The target is arsenate reductase.

Target sequence: MITIYHNPRCSKSRETLALIETLNTTGAPVNVVEYLKTPPTVEELETLHHQLGRPMRDMLRDGEEPYKTLDLGRAELTDAEAYAAIAAHPILLQRPIVVYRGKAAIGRPPEAVRALFE

Starting minibinder: SSGLTPAQRRRRMRLYRTNRLYWLRAGRLYHRLARKYKRRGDTAKAEAYFRWMKNNYRLAGQALAKEIALALQ

Predicted complex (target, then binder):
């Protein structure tokens, strides 16, 4: 199953969804998660971070009000605190994120997700 | 879940407690901000911070329920 954490109002997210549909030559099911409507849990974010294999900060958007008010730019921010912040404020989640075969990639640029299909 | 070892259960309880305390702190911060903007007459901002406060307290309550459920196993 291919999963995409999707925001329809985000052009990179729409471009990445279109791209994974062309890369999906085997016809695997595509699960589109609109994370702003169905916020990921702390448990889901921990799993997603592990599958991504990148620094936690790559999953955070620093231009949103909760980022500033919760002081998420501080050096001492733990992964657990970041997961809790995103679960409470899903607008903080970097997007799109694509999960396939136990690995994840951020679709910025959208082409970065090609590695999941190779 | 019913498959947790004692060590896994303790780790899970510490996680839920950490999340609960974080969400309680965030809720108190948002309450202070909501009151600040209400006093300034910025009703839209005050209402937004009240909504964020309520959501963080809701998550804290859910975390507490999970802590209690694990403690009773």
């Amino acid at each position: 199953m291919i999963t995409i954490y999707h925001n329809p109002r985000c052009s990179k997210s729409r471009e990445t969804l279109a791209l994974i549909e062309t890369l999906n030559t085997t016809g695997a099911p595509v699960n589109v998660v609109e994370y702003l409507k169905t916020p990921p849990t702390v448990e889901e974010l921990e799993t997603l971070h592990h599958q991504l294999g990148r620094p936690m900060r790559d999953m955070l958007r620093d231009g949103e009000e909760p980022y500033k008010t919760l002081d998420l730019g501080r050096a001492e921010l733990t992964d657990a605190e970041a997961y809790a912040a995103i679960a409470a404020h899903p607008i903080l989640l970097q997007r799109p994120i694509v999960v396939y075969r136990g690995k994840a990639a951020i679709g910025r640029p959208p082409e970065a997700v090609r590695a999941l299909f190779e | 879940s019913s498959g947790l070892t004692p060590a896994q259960r303790r780790r899970r309880m510490r996680l839920y407690r950490t999340n609960r305390l974080y969400w309680l702190r965030a809720g108190r911060l948002y309450h202070r901000l909501a009151r600040k903007y209400k006093r300034r007459g910025d009703t839209a901002k005050a209402e937004a911070y009240f909504r964020w406060m309520k959501n963080n307290y809701r998550l804290a309550g859910q975390a507490l329920a999970k802590e209690i459920a694990l403690a009773l196993q």

All structures and binding outcomes here come from computational prediction, and none has been measured experimentally.

The starting design is the first template. Leu59Val edits a position in binder helix 2 that rests against target Ala88. Predicted binding is about the same, and the template stays. The shorter valine only grazes Ala88, while binder Asn56 gains a hydrogen bond to target His89 and binder Tyr30 loses one.

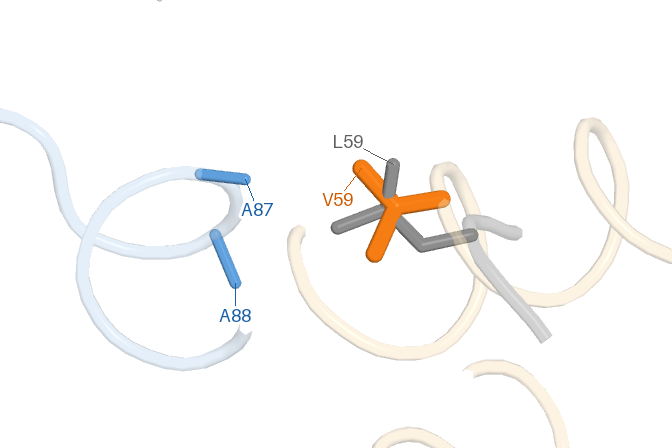
Leu59Val near target Ala87 and Ala88, with the old side chain gray, the new one orange and target residues blue. The close-ups each come from a single predicted structure, whose polar contacts are dashed; the text counts only contacts that most of the models share.

Leu15Phe/Arg35Leu changes two helix 1 residues, neither in steady contact with the target. Predicted binding is stronger, and this mutant becomes the template. Phe15 lies against target Val42, Glu46, Ala80 and Tyr83, while Leu35 still makes no lasting contact. The larger ring probably reaches surface that leucine cannot, although neither edit is tested alone.

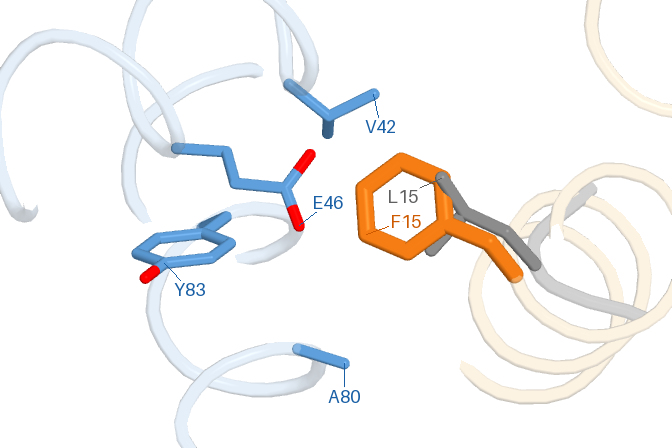
Leu15Phe with target Val42, Glu46, Ala80 and Tyr83.

Leu59Asp replaces the leucine on target Ala88 with an acid. The modelled interaction gets much weaker, and the edit is dropped. The binder can no longer be placed reliably, plausibly because a carboxylate pays to shed water beside a methyl group that offers nothing in return.

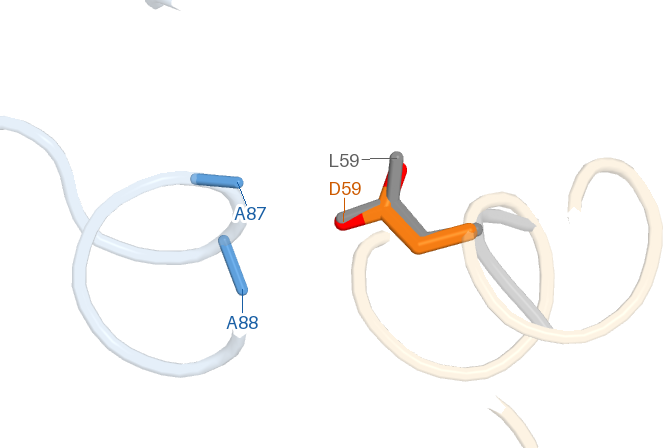
Leu59Asp laid onto the template's pose, beside target Ala87 and Ala88.

In Arg12Pro/Ala26Thr, both on helix 1, the original arginine forms a salt bridge with target Glu46 and the alanine just brushes target Leu70. Predicted binding hardly changes, so neither edit is kept. Thr26 makes fuller contact with Leu70. Pro12 has no steady partner, but binder Arg11 takes over the salt bridge, which may cushion the loss.

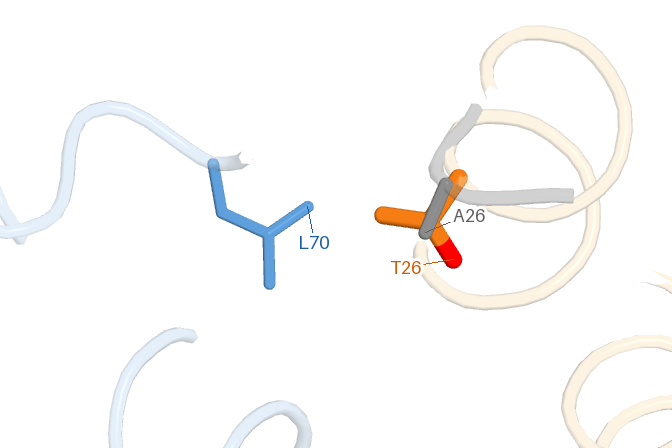
Ala26Thr next to target Leu70.

Phe15Asn/Tyr22Glu replaces two helix 1 aromatics: Phe15, on the target patch around Val42 and Tyr83, and Tyr22, on target Glu81, Ala84 and Ala85. The pair is predicted to impair binding severely and is discarded. No dependable pose remains. Lost ring packing and an acid near Glu81 are both likely costs, but their shares cannot be separated.

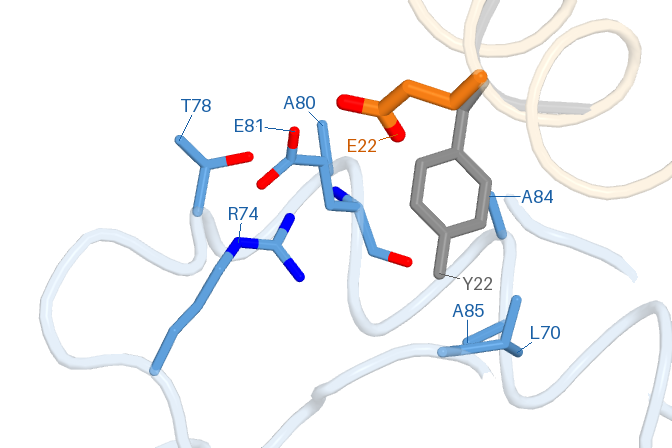
Tyr22Glu laid onto the template's pose, with target residues including Glu81, Ala84 and Ala85.

Arg12Phe/Leu59Pro alters the binder's partners for target Glu46 and Ala88, respectively. Predicted binding is far weaker, and the template stands. Neither new residue holds a contact, the pose shifts, and binder Tyr16 lets go of target Glu43. Proline lacks the backbone NH that a helix uses for hydrogen bonding, so distortion of helix 2 is a reasonable suspect.

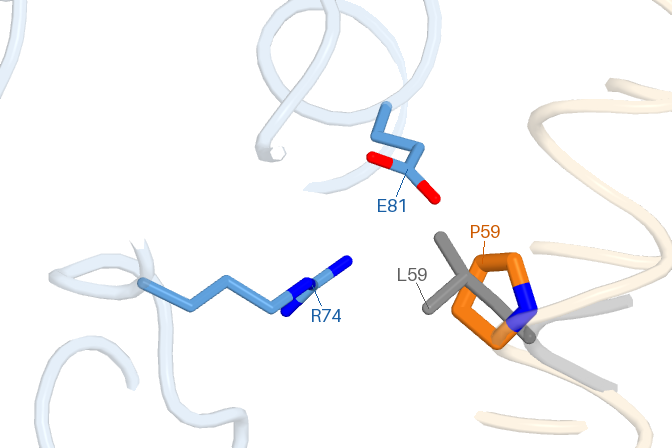
Leu59Pro with the old binder laid onto the new pose, showing target Arg74 and Glu81.

Tyr22Asn/Leu59Met exchanges the ring over target Glu81, Ala84 and Ala85, along with the leucine on target Ala88. The modelled interaction weakens sharply, and both edits are left behind. There is no trustworthy complex to inspect. Methionine is a fairly conservative substitute, so I suspect the missing ring, though this mutant cannot establish that.

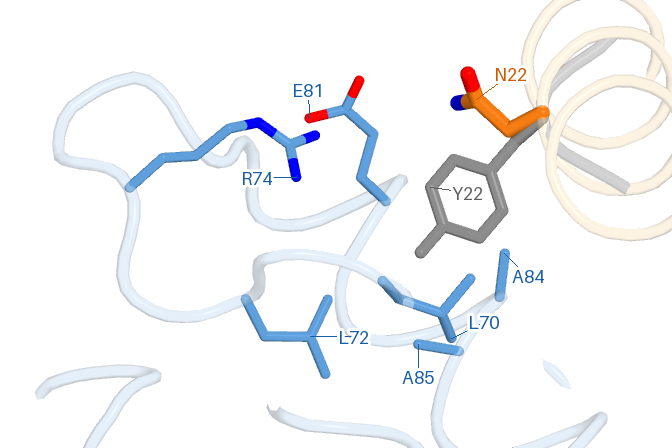
Tyr22Asn laid onto the template's pose, near target Leu70, Leu72, Glu81, Ala84 and Ala85.

Leu33Arg changes a helix 1 leucine that touches target Thr69. This edit is predicted to impair binding greatly and is not kept. The binder's placement becomes uncertain, perhaps because a long, charged side chain disrupts nonpolar packing against Thr69 or within the binder itself.

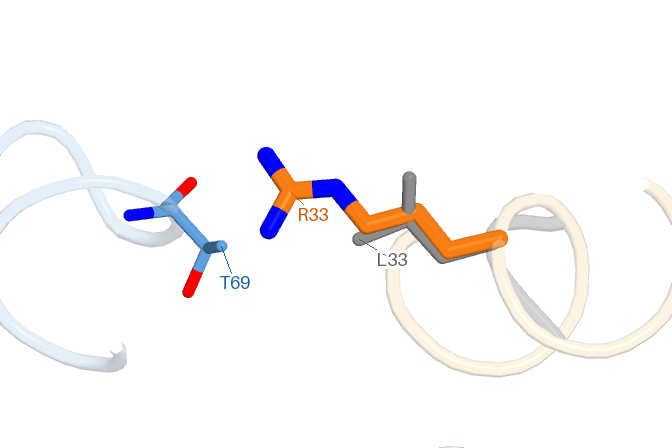
Leu33Arg laid onto the template's pose, by target Thr69.

Leu33Thr puts a small polar residue at the same contact with target Thr69. Predicted binding is weaker, so leucine stays. Thr33 makes no steady contact, and binder Tyr30 loses its hydrogen bond to Thr69. Taken with the larger setback for arginine, this suggests that the position needs leucine's nonpolar bulk.

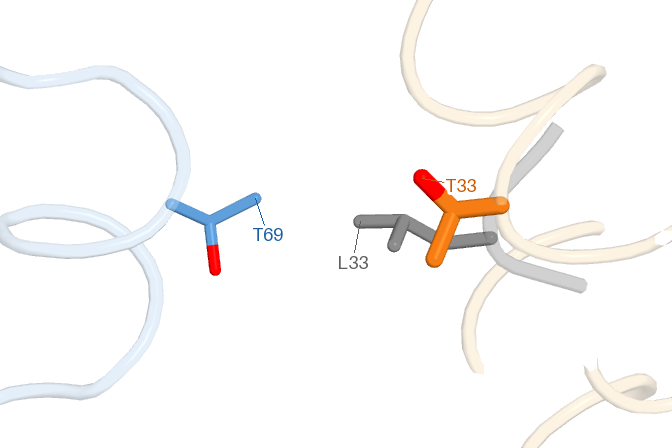
Leu33Thr beside target Thr69.

Tyr22Arg/Lys66Ser replaces the tyrosine on target Glu81, Ala84 and Ala85 and a helix 2 lysine that forms a salt bridge with target Glu43. The modelled interaction holds roughly level, and the template is unchanged. Arg22 lies along target Ala80 and Glu81, while Ser66 has no regular partner. Arginine's long chain and positive charge may stand in for the ring beside an acid, and the Lys66 bridge looks dispensable in this setting.

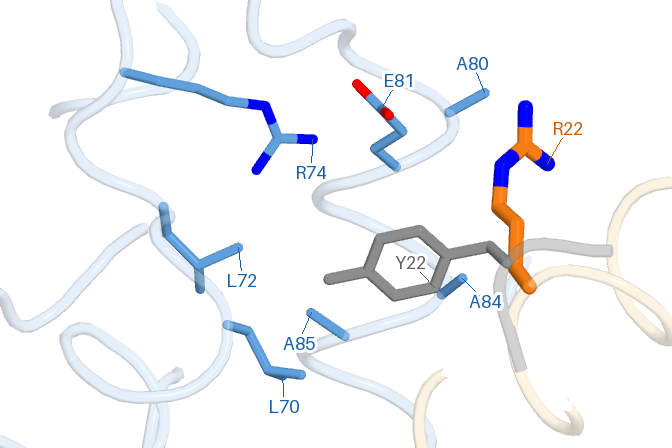
Tyr22Arg among target residues including Ala80, Glu81, Ala84 and Ala85.

Phe15Glu/Tyr30Lys edits the ring near target Val42 and Glu46, plus a helix 1 tyrosine that hydrogen bonds to target Thr69 and also touches Leu70 and His89. Predicted binding becomes much weaker, and the mutant is set aside. No credible pose emerges. Both edits trade aromatic surface for charge, and Glu15 may also repel Glu46, so either could be responsible.

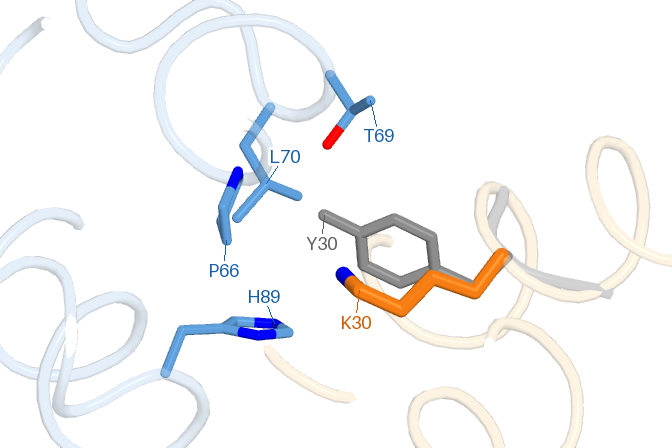
Tyr30Lys laid onto the template's pose, with target Pro66, Thr69, Leu70 and His89.

Tyr22Phe removes only the hydroxyl from the ring over target Glu81, Ala84 and Ala85. The edit is predicted to improve binding and joins the template. Phe22 keeps those contacts and adds target Leu70 and Leu72, while binder Thr18 and Asn19 pick up contacts with target Ala80. Without a polar tip to satisfy, the ring can probably settle closer to the leucines.

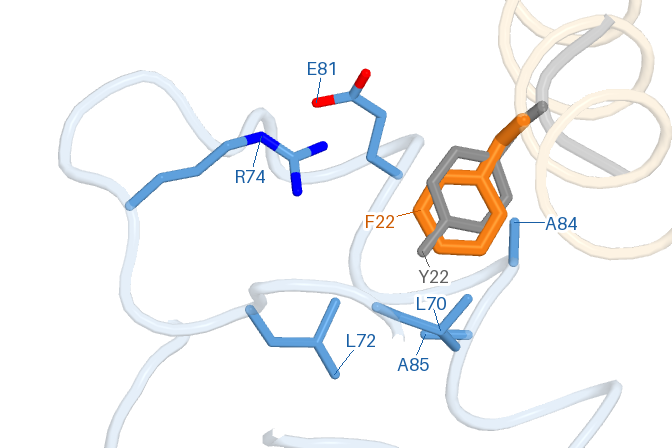
Tyr22Phe with target Leu70, Leu72, Arg74, Glu81, Ala84 and Ala85.

Ala26Phe enlarges the helix 1 residue that only skims target Leu70. The modelled interaction gets weaker, so alanine remains. Phe26 does lie against Leu70, but binder Leu29 loses its contact with target Thr69, and binder Tyr30 its hydrogen bond there. Since threonine is tolerated in an earlier double mutant, the ring may simply be too big for its neighbours.

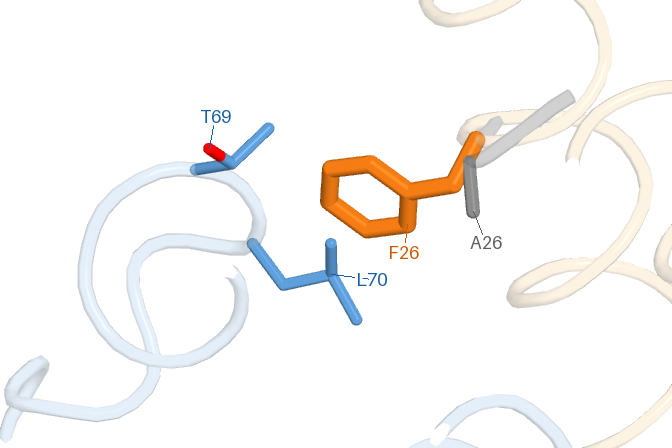
Ala26Phe near target Thr69 and Leu70.

Phe22His/Asn55Asp changes the ring spanning target Leu70, Leu72, Glu81, Ala84 and Ala85, and a helix 2 asparagine hydrogen bonded to the backbone of target Ala88. Predicted binding is far weaker, and neither edit carries forward. The pose is unresolved. Histidine may be too polar for the leucines, and aspartate cannot donate a hydrogen bond as asparagine can, so both are plausible causes.

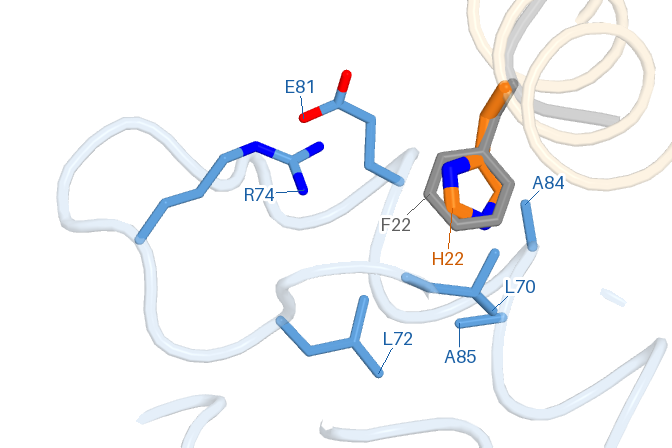
Phe22His laid onto the template's pose, near target Leu70, Leu72, Glu81, Ala84 and Ala85.

Tyr49Glu/Leu59Phe lies within helix 2, where the tyrosine touches and hydrogen bonds to target Glu65 and the leucine meets target Ala88. Together the edits are predicted to impair binding heavily, and the template stays. With no reliable placement, explanations are tentative: Glu49 would face another acid, and Phe59 might crowd Ala88.

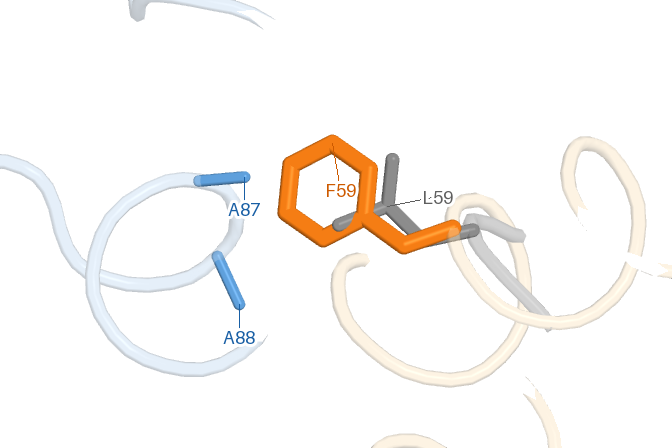
Leu59Phe laid onto the template's pose, beside target Ala87 and Ala88.

Phe22Asn/Arg25Thr replaces the ring between the target's leucines and alanines, and a helix 1 arginine that pairs with target Glu81 while sitting near the like-charged target Arg74. The modelled interaction is much weaker, and the pair is dropped. The binder finds no well-defined position. Any relief of repulsion is probably outweighed by giving up the ring and the salt bridge.

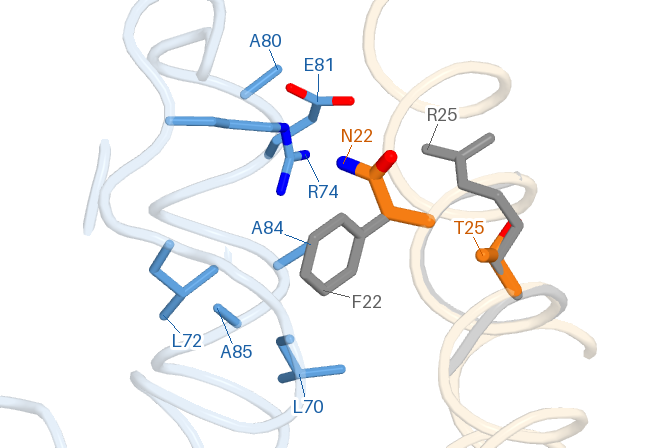
Phe22Asn/Arg25Thr laid onto the template's pose, with target residues including Leu70, Leu72, Arg74 and Glu81.

Asn19Leu/Trp23Tyr edits two helix 1 residues that both touch target Val42 and Ala84 and hydrogen bond to the target backbone, at Ala80 and Ala84 respectively. Predicted binding is essentially unchanged, and the template is retained. Leu19 contacts Val42, Ala80 and Ala84 without the hydrogen bond, while Tyr23 keeps both interactions with Ala84 but leaves Val42. Added nonpolar contact at position 19 may offset these losses.

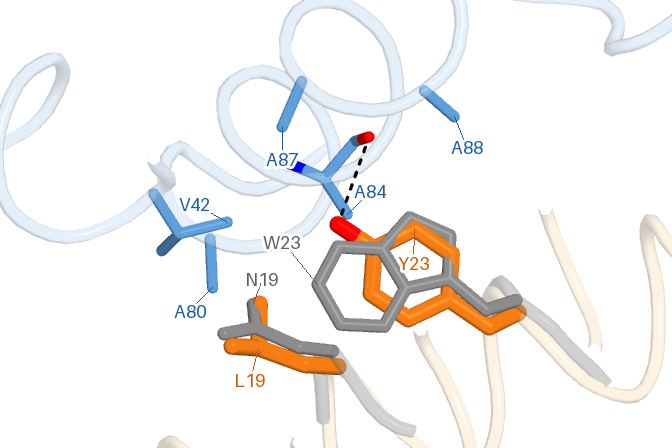
Asn19Leu/Trp23Tyr with target Val42, Ala80, Ala84, Ala87 and Ala88.

The best design overall is the start plus Leu15Phe/Tyr22Phe/Arg35Leu. Its predicted binding is far stronger than the start's, and its interface is modelled with confidence.

Final sequence: SSGLTPAQRRRRMRFYRTNRLFWLRAGRLYHRLALKYKRRGDTAKAEAYFRWMKNNYRLAGQALAKEIALALQ

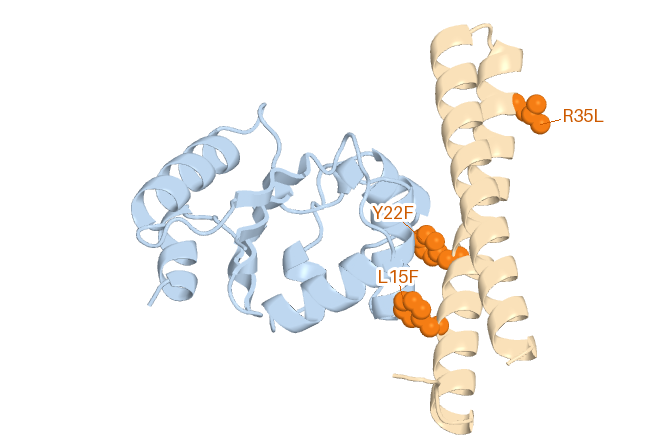
The whole final complex, with the target pale blue, the binder pale orange and side chains that differ from the start as orange spheres.

For this target, the predictions favor aromatic rings along binder helix 1. Phenylalanine at 22, reaching target Leu70, Leu72, Glu81, Ala84 and Ala85, has the clearest support. Phenylalanine at 15, over target Val42, Glu46, Ala80 and Tyr83, is supported only through paired edits. The binder's Trp23 and Tyr30, with Tyr49 and Trp52 on helix 2, extend the aromatic surface toward target Glu65, Thr69 and His89. Around the rings, the predictions favor leucine at 33, a small residue at 26 and a modest aliphatic one at 59.

Polar contacts complete the modelled interface. Binder Arg12, Arg25 and Lys66 pair with target Glu46, Glu81 and Glu43, and binder Asn55 and Asn56 hydrogen bond to target Ala88 and His89. Positions 12, 19, 23 and 66 show some latitude in double mutants.

The predictions argue against an acid at 59, arginine or threonine at 33, and a bulky ring at 26. With less certainty, because the edits come in pairs, they also disfavor proline within helix 2, acids facing the target's glutamates, and asparagine, glutamate or histidine at 22, although the longer arginine appears tolerated there.